# Reading an antibody interface on a C40 family peptidase

An arginine in a loop of the target, a C40 family peptidase from Actinomycetes, anchors the site studied here, offering both a positive charge and a long stalk for other side chains to lean on. The binder is an antibody Fv. All structures and binding effects below are computed, and none has been measured.

Target sequence: MRENKVRDSLSVAKNQKGDPYVYGAAGPNRFDCSGLTQFSYGRAGLYLPRTSDAQYRYVRHIDKSNIRRGDLMFFLNSGGVYHVGIFVGRNNGDAYILHASRPGTVVHRERVWTSQWRAGTLRRR

Starting design: VH: DVKLQESGGGSVKLGGSLKLSCVVSGFTSNFPDPSWVRQTPEKRLELVAVIIPVLGYDYYPDNVKGRFTISRDNAENTLYLQMSSLKSEDTALYYCARTGPTSSALRYWGQGTSVTVSS VL: DIQLTQSPASLAVSLGQRATISCRASQSVNLAKLIALHWYQHKPGQPPKLLIKYAKKLVSGVPARFSGSGSGTDFTLNIHPVEEEDTATYYCQHDYHFTLTFGGGTKLEIK

Backbone model:
Amino acid sequence: MRENKVRDSLSVAKNQKGDPYVYGAAGPNRFDCSGLTQFSYGRAGLYLPRTSDAQYRYVRHIDKSNIRRGDLMFFLNSGGVYHVGIFVGRNNGDAYILHASRPGTVVHRERVWTSQWRAGTLRRR
Amino acid sequence: DVKLQESGGGSVKLGGSLKLSCVVSGFTSNFPDPSWVRQTPEKRLELVAVIIPVLGYDYYPDNVKGRFTISRDNAENTLYLQMSSLKSEDTALYYCARTGPTSSALRYWGQGTSVTVSS
Amino acid sequence: DIQLTQSPASLAVSLGQRATISCRASQSVNLAKLIALHWYQHKPGQPPKLLIKYAKKLVSGVPARFSGSGSGTDFTLNIHPVEEEDTATYYCQHDYHFTLTFGGGTKLEIK
């Protein structure tokens, strides 16, 4: 049941491809990074708090090797969590993310640009 | 009205250092990706450095990586470029540039500050 | 990385005629339906000026005689009719990844 909701969250997020990045937005057709994750999970019946930092504190942390499609990728620097997106799989060893990345772009999939991220999930143990 | 003003250019010897500044005025909200772009004597435009704040990432092309550092002071609306180990090929007109609020294209440019590297 | 190849390197066009400038990317620059390719005009003694964003969107204040087309890897800037003030070098640029890469430029001269 929870497994299905995490898969459904990814499906909702995929339907948002092409929607603009707008700082502070959380749907239904404009998003920032944590707004996309909150909206997508919310539509699938899973709660996430509004900000990427709060989402990081809320979810269960897992090893990167255990991340599965629909789980969350959290990006950190010395100031804390600055970005979040949805893991969509690997291709030739490279992790791929679905996210609302930055102003002037749209919700899209791309290869992850850094190894400085941590995995989080709402899947049960 | 958005205005960008570069400063700190000048003549410097091979292997020297120079710090460029760019002050932004007129538009003070969050701005996505400030950058330094240079025009070479051959009239080519080259990215020198960019900050992508939402990704916590600074990018440098290989020919300046390790020698140049981009930084910013949000309180002063100032972008910096610290240049070290300067080479003759770094001689150029250096522009600061930034995107507009809703676009990733480089909408706003300063007038440039000239850097000459001589032996 | 994605390389941008512009052609021709230079062209001379009679006043009132059409100038056509090509930009080819080594890989697609599409972000879903958004096209991460932009065009700039650079006149001597001035900073570069953004003309067209996202391959086709004319920037406010730019004359309608400028237009852009293309998707994926092949892009075109058209100027019709060409006017005296259009003497400049024109650059394409992508921001598909974090790398802001410019094409080599196309110098336009008015006969």

Numbering runs sequentially along each chain. Binder residues are marked heavy or light; all others belong to the target.

At the start, the arginine, Arg102, forms a salt bridge with heavy Asp33 and rests against heavy Val54. Heavy Leu55 lies against His83, Ser101 and Trp113, while light Leu31 and Leu34 together cover Thr105, Val106 and His108. Each candidate is built from, and compared with, the best design so far, called the reference.

## The surface around target Gly104 and Thr105

Would heavy p.Ser104Ile make the binder better? Probably, yes, and by a large predicted margin. In CDR-H3, serine contacts only target Gly104, whereas isoleucine also reaches Thr105. Elsewhere, heavy Ile52 meets Arg102 and heavy Leu55 gains a backbone hydrogen bond to Trp113, although light Asp95 loses its backbone bond to Arg102. The larger, nonpolar side chain plausibly covers the loop more fully. This candidate becomes the reference.

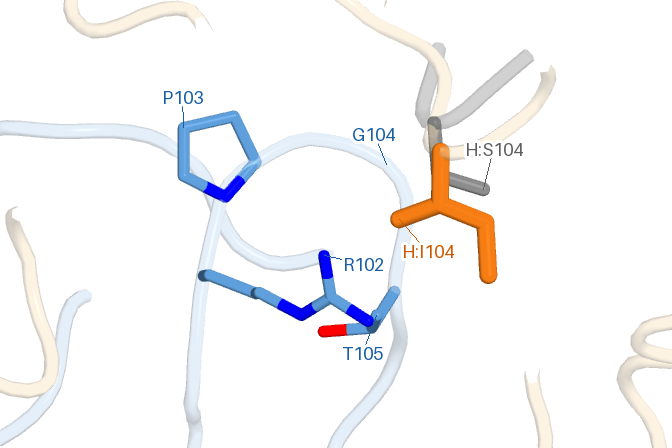
Heavy p.Ser104Ile beside target Arg102, Pro103, Gly104 and Thr105, with the old side chain gray, the new one orange and target residues blue. In every panel, a dashed line is a polar contact in that particular model; the discussion ignores those that don't recur across predictions.

Does combining light p.Leu31Ile and p.Leu34Ala gain or lose affinity? It loses a great deal of predicted affinity. In the reference, both CDR-L1 leucines touch Thr105, with light Leu31 extending to His108 and light Leu34 to Val106. The candidate yields no reliable binding geometry. Reshaping one side chain and shortening the other may spoil a snug nonpolar surface, but their effects cannot be separated.

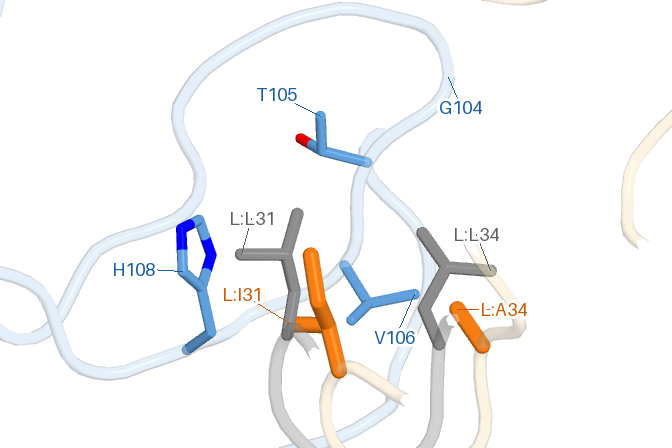
Light p.Leu31Ile and p.Leu34Ala near target Gly104, Thr105, Val106 and His108.

## The strand carrying target Glu110 and Arg111

Does the light p.His97Tyr candidate lose affinity? Yes, and the predicted loss is large. This CDR-L3 histidine hydrogen-bonds to both Glu110 and Arg111. Tyrosine still bonds to and lies against Arg111, but gives up Glu110. The compact imidazole, able to donate and accept hydrogen bonds, seems better suited to these oppositely charged neighbors.

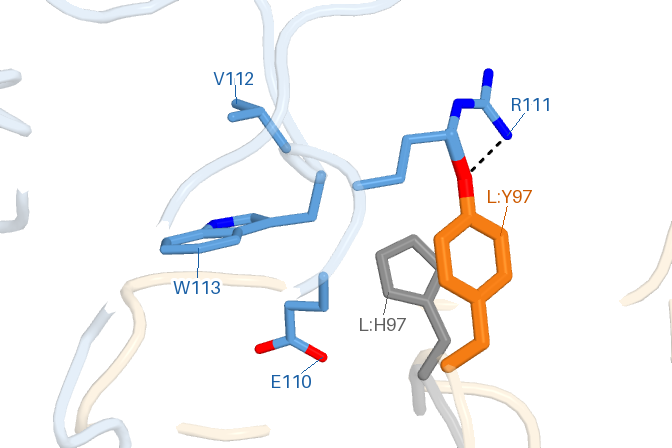
Light p.His97Tyr with target Glu110, Arg111, Val112 and Trp113.

## CDR-H2 against target Arg102 and Tyr82

Would heavy p.Ile52Tyr improve the binder? Probably not; it looks far worse in the prediction. Tyrosine contacts Arg102 as isoleucine does, but its surroundings change. The heavy Asp33 salt bridge disappears, heavy Val54 trades Arg102 for Pro103, and heavy Leu55 loses its backbone bond to Tyr82. New contacts from heavy Gly56 to Asn77 and heavy Tyr57 to Tyr82 apparently cannot compensate for disturbing the arginine's partners.

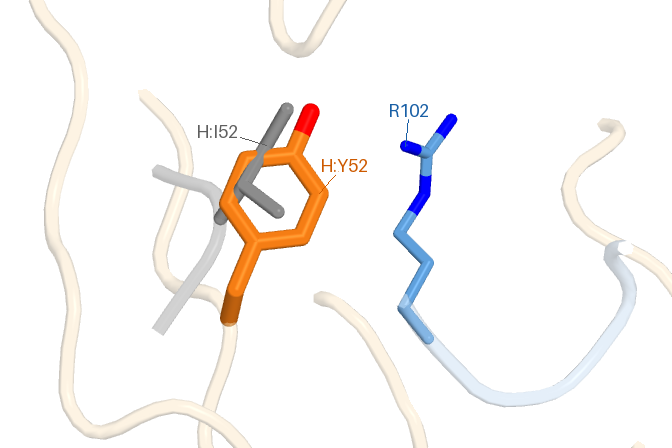
Heavy p.Ile52Tyr next to target Arg102.

Does affinity rise or fall with heavy p.Gly56Asn and p.Thr102Asp together? It is predicted to rise. Glycine only grazes Tyr82, while asparagine supplies a side chain that settles against it. In CDR-H3, threonine brushes target Gly104, and aspartate is similarly peripheral, brushing Pro103 and Gly104. The Tyr82 contact is the more visible explanation, but neither replacement is tested alone. Both enter the reference.

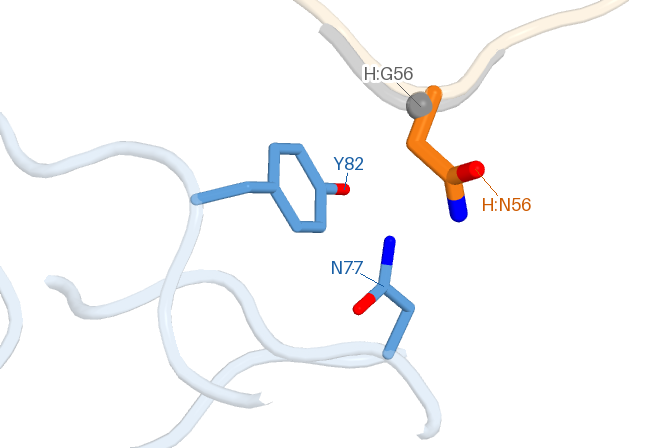
Heavy p.Gly56Asn near target Asn77 and Tyr82.

Does the candidate with heavy p.Val54Asp and light p.Lys56Ser lose affinity? Yes, the computed affinity drops. Aspartate touches Arg102, as valine does, yet forms no salt bridge with it. Position 56, in CDR-L2, has no lasting target contact before or after. Light Leu31 lets go of Thr105, and light Phe98 exchanges Arg102 for Glu110. A charge placed without a proper partner may be costly, though this pair cannot establish that.

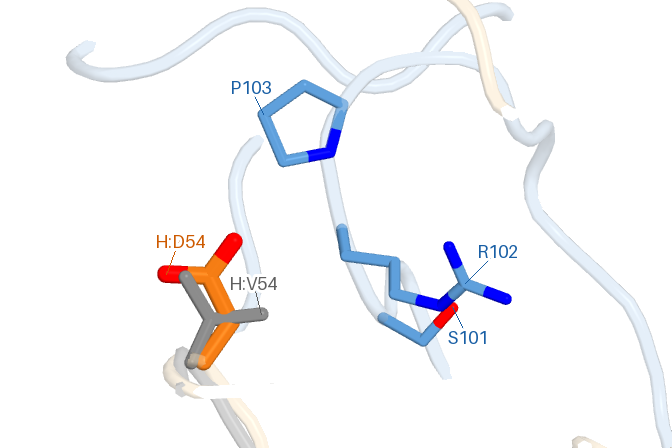
Heavy p.Val54Asp beside target Ser101, Arg102 and Pro103.

## CDR-H3 and CDR-L1 along the target loop

Would heavy p.Ser103Tyr with heavy p.Ile104Trp make a better binder? Probably not; the prediction is much worse. In the reference, heavy Ser103 skims Pro103 and Gly104, and heavy Ile104 fits against Arg102, Gly104 and Thr105. With both aromatics present, the complex cannot be placed with confidence. Crowding is a reasonable guess, and either ring could be responsible.

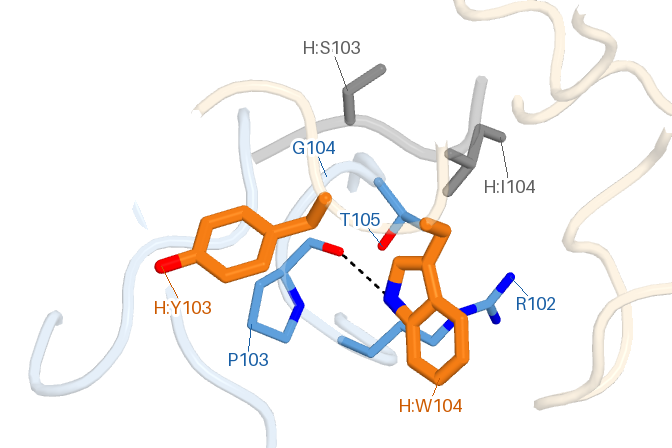
Heavy p.Ser103Tyr and p.Ile104Trp with target Arg102, Pro103, Gly104 and Thr105.

Is affinity gained or lost with heavy p.Ser103Gly and light p.Leu34Pro? It is lost, heavily so in the model, and no dependable arrangement of the complex emerges. The serine makes only glancing contact, but the leucine covers Thr105 and Val106. Glycine loosens a backbone and proline constrains one, so either loop could change shape. Both candidates lacking light Leu34 fare badly, which suggests its importance without isolating it.

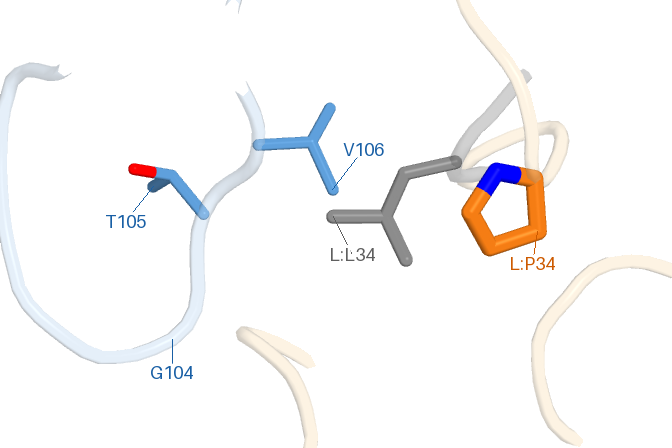
Light p.Leu34Pro near target Gly104, Thr105 and Val106.

## CDR-H2 between target Trp113 and Arg102

Does the combination of heavy p.Leu55Phe and p.Asn56His lose affinity? Yes, a large loss is expected. Phenylalanine touches Tyr82, His83, Ser101 and Trp113, but leucine's backbone hydrogen bonds to Tyr82 and Trp113 are gone. Histidine retains asparagine's Tyr82 contact and adds a backbone bond to Asn77, while light His97 switches its Arg111 bond to that residue's backbone. Together, the rings may push CDR-H2 out of its hydrogen-bonding position.

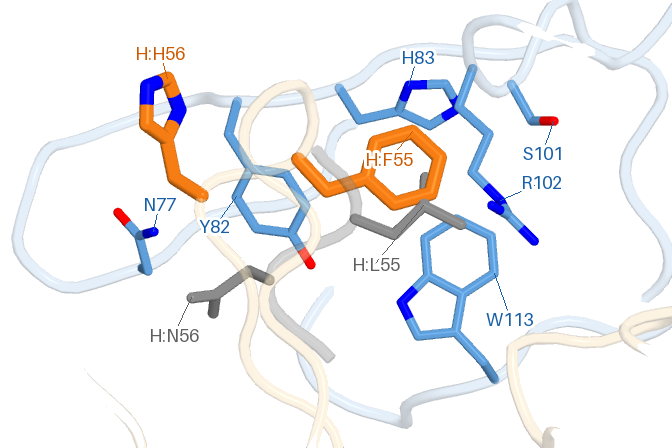
Heavy p.Leu55Phe and p.Asn56His among target Asn77, Tyr82, His83, Ser101, Arg102 and Trp113.

Would heavy p.Val54Asp on its own help? Probably not; it is predicted to be far worse. Again aspartate inherits valine's contact with Arg102 without forming a salt bridge. Light Phe98 picks up Glu110, but light Leu31 loses Thr105 and light His97 loses its hold on Arg111. This isolates the aspartate as unfavorable, perhaps because the spot needs nonpolar contact with the arginine. The contacts do not explain why the earlier pairing with light p.Lys56Ser suffers less.

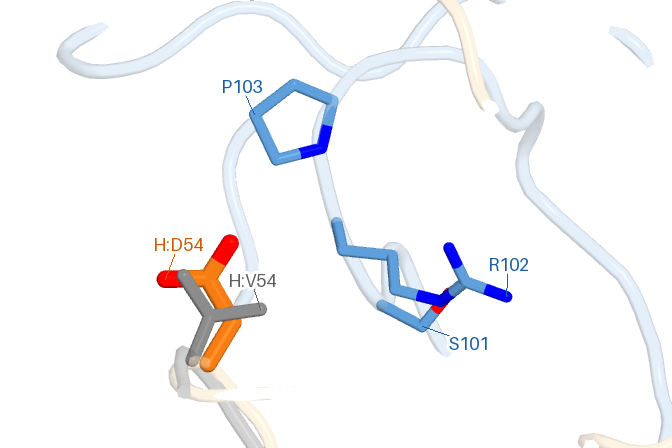
Heavy p.Val54Asp, as a single replacement, with target Ser101, Arg102 and Pro103.

## The two sides of the target Arg102 loop

Does heavy p.Ile104Val gain or lose affinity? It loses predicted affinity. Valine, a carbon shorter, keeps Arg102 and Gly104 but no longer reaches Thr105, and light Leu31 also loses Thr105. Since the original serine misses that threonine too, sufficient reach appears to matter here, beyond nonpolar character alone.

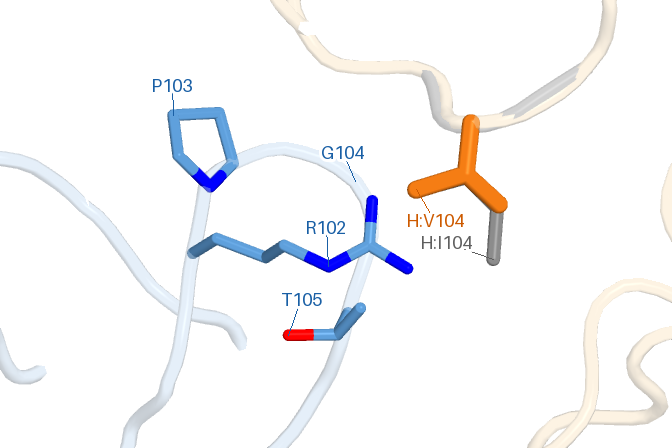
Heavy p.Ile104Val beside target Arg102, Pro103, Gly104 and Thr105.

Does pairing heavy p.Ile52Phe with light p.Val59Glu cost affinity? No, the model indicates a gain. Phenylalanine takes over isoleucine's contact with Arg102, and the heavy Asp33 salt bridge survives. Light position 59, in CDR-L2, makes no consistent target contact with either residue, and light Phe98 shifts from Arg102 to Glu110. An aromatic face can suit an arginine, so tyrosine's earlier trouble may stem from its hydroxyl. That comparison involves different references, however, and the glutamate may also contribute. Both replacements join the reference.

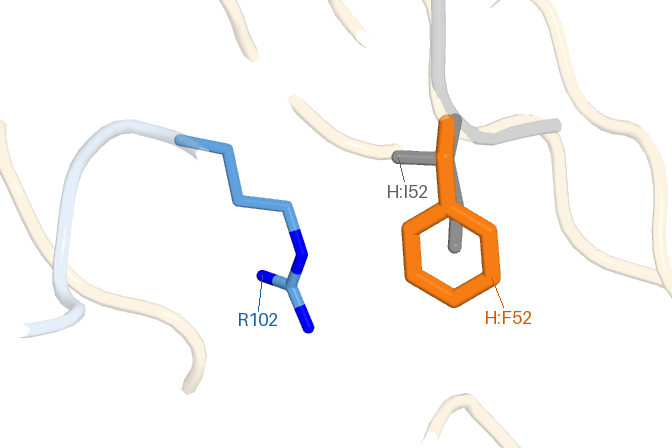
Heavy p.Ile52Phe against target Arg102.

## The patch around target Glu110 and Trp113

Would heavy p.Tyr57Arg together with light p.Leu31Lys strengthen binding? Probably not; predicted binding is much weaker. Arginine keeps tyrosine's contact with Trp113. Lysine keeps leucine's contacts with Thr105 and His108 and adds a salt bridge to Glu110, while light Asp95 forms one with Arg102. However, heavy Leu55 loses Ser101 and its backbone bond to Trp113, and light Ala32 loses Lys17. The new charge pairs seemingly fail to repay the disturbed packing, though neither replacement can be singled out.

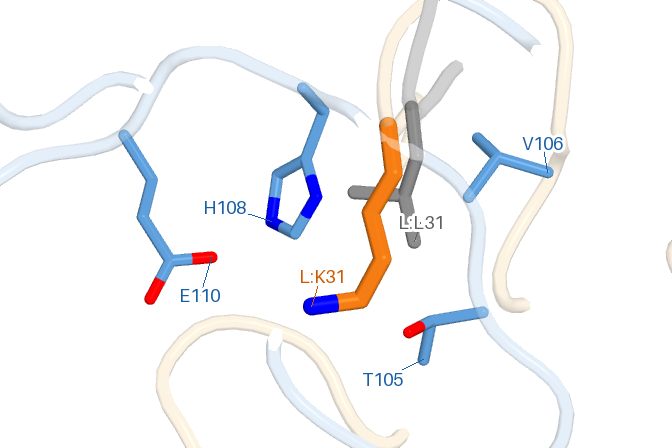
Light p.Leu31Lys near target Thr105, Val106, His108 and Glu110.

Does light p.Phe98Tyr raise or lower affinity? Neither; predicted affinity is about the same. Both rings lie against Glu110 and Trp113. Tyrosine adds a hydrogen bond to Glu110, but light His97 loses its own, instead resting against Glu110 and gaining a bond to the Arg111 backbone. The glutamate appears simply to swap partners, and the reference keeps phenylalanine.

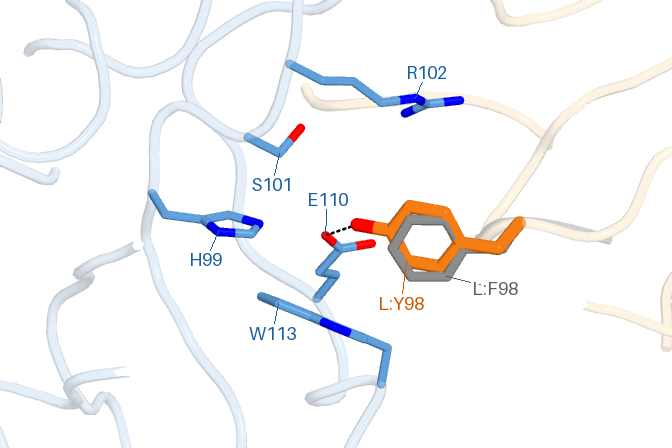
Light p.Phe98Tyr with target His99, Ser101, Arg102, Glu110 and Trp113.

## What this target wants from a binder

The best design carries heavy p.Ile52Phe, p.Gly56Asn, p.Thr102Asp and p.Ser104Ile, plus light p.Val59Glu. It is predicted to be far better than the start, with a confidently modelled interface.

Final design: VH: DVKLQESGGGSVKLGGSLKLSCVVSGFTSNFPDPSWVRQTPEKRLELVAVIFPVLNYDYYPDNVKGRFTISRDNAENTLYLQMSSLKSEDTALYYCARTGPDSIALRYWGQGTSVTVSS VL: DIQLTQSPASLAVSLGQRATISCRASQSVNLAKLIALHWYQHKPGQPPKLLIKYAKKLESGVPARFSGSGSGTDFTLNIHPVEEEDTATYYCQHDYHFTLTFGGGTKLEIK

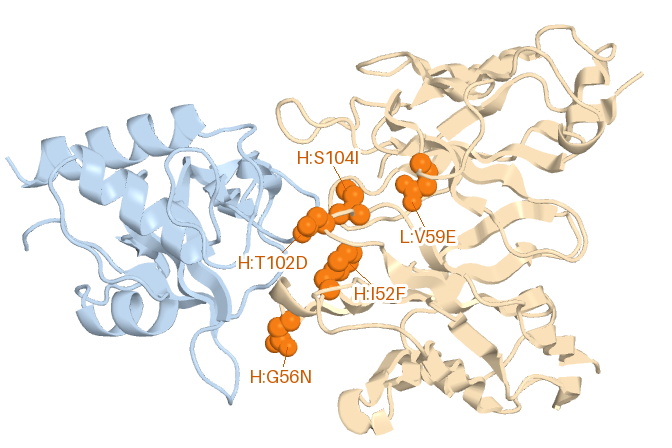
The whole final complex, with the target pale blue, the binder pale orange and side chains that differ from the start as orange spheres.

The predictions favor surrounding Arg102 with a salt bridge from heavy Asp33 and nonpolar contact from heavy Phe52 and Val54. Around Gly104 and Thr105, they favor medium-sized aliphatic side chains: isoleucine at heavy 104, the clearest single gain, and leucines at light 31 and 34. Light Tyr54 adds a hydrogen bond to the Gly104 backbone.

Near Tyr82 and Trp113, the favored arrangement preserves the backbone bonds of heavy Leu55, with heavy Asn56 and Tyr57 alongside. Glu110 and Arg111 are best served by histidine at light 97, while light 98 accepts phenylalanine or tyrosine.

The predictions argue against aspartate at heavy 54, tyrosine at heavy 52 or light 97, and shortening heavy Ile104. Paired bulky rings in CDR-H2 or CDR-H3 also fare poorly, as does the pair of positive charges at heavy 57 and light 31. Here, a new hydrogen bond or salt bridge is no assurance of better predicted binding when existing contacts are lost along the way.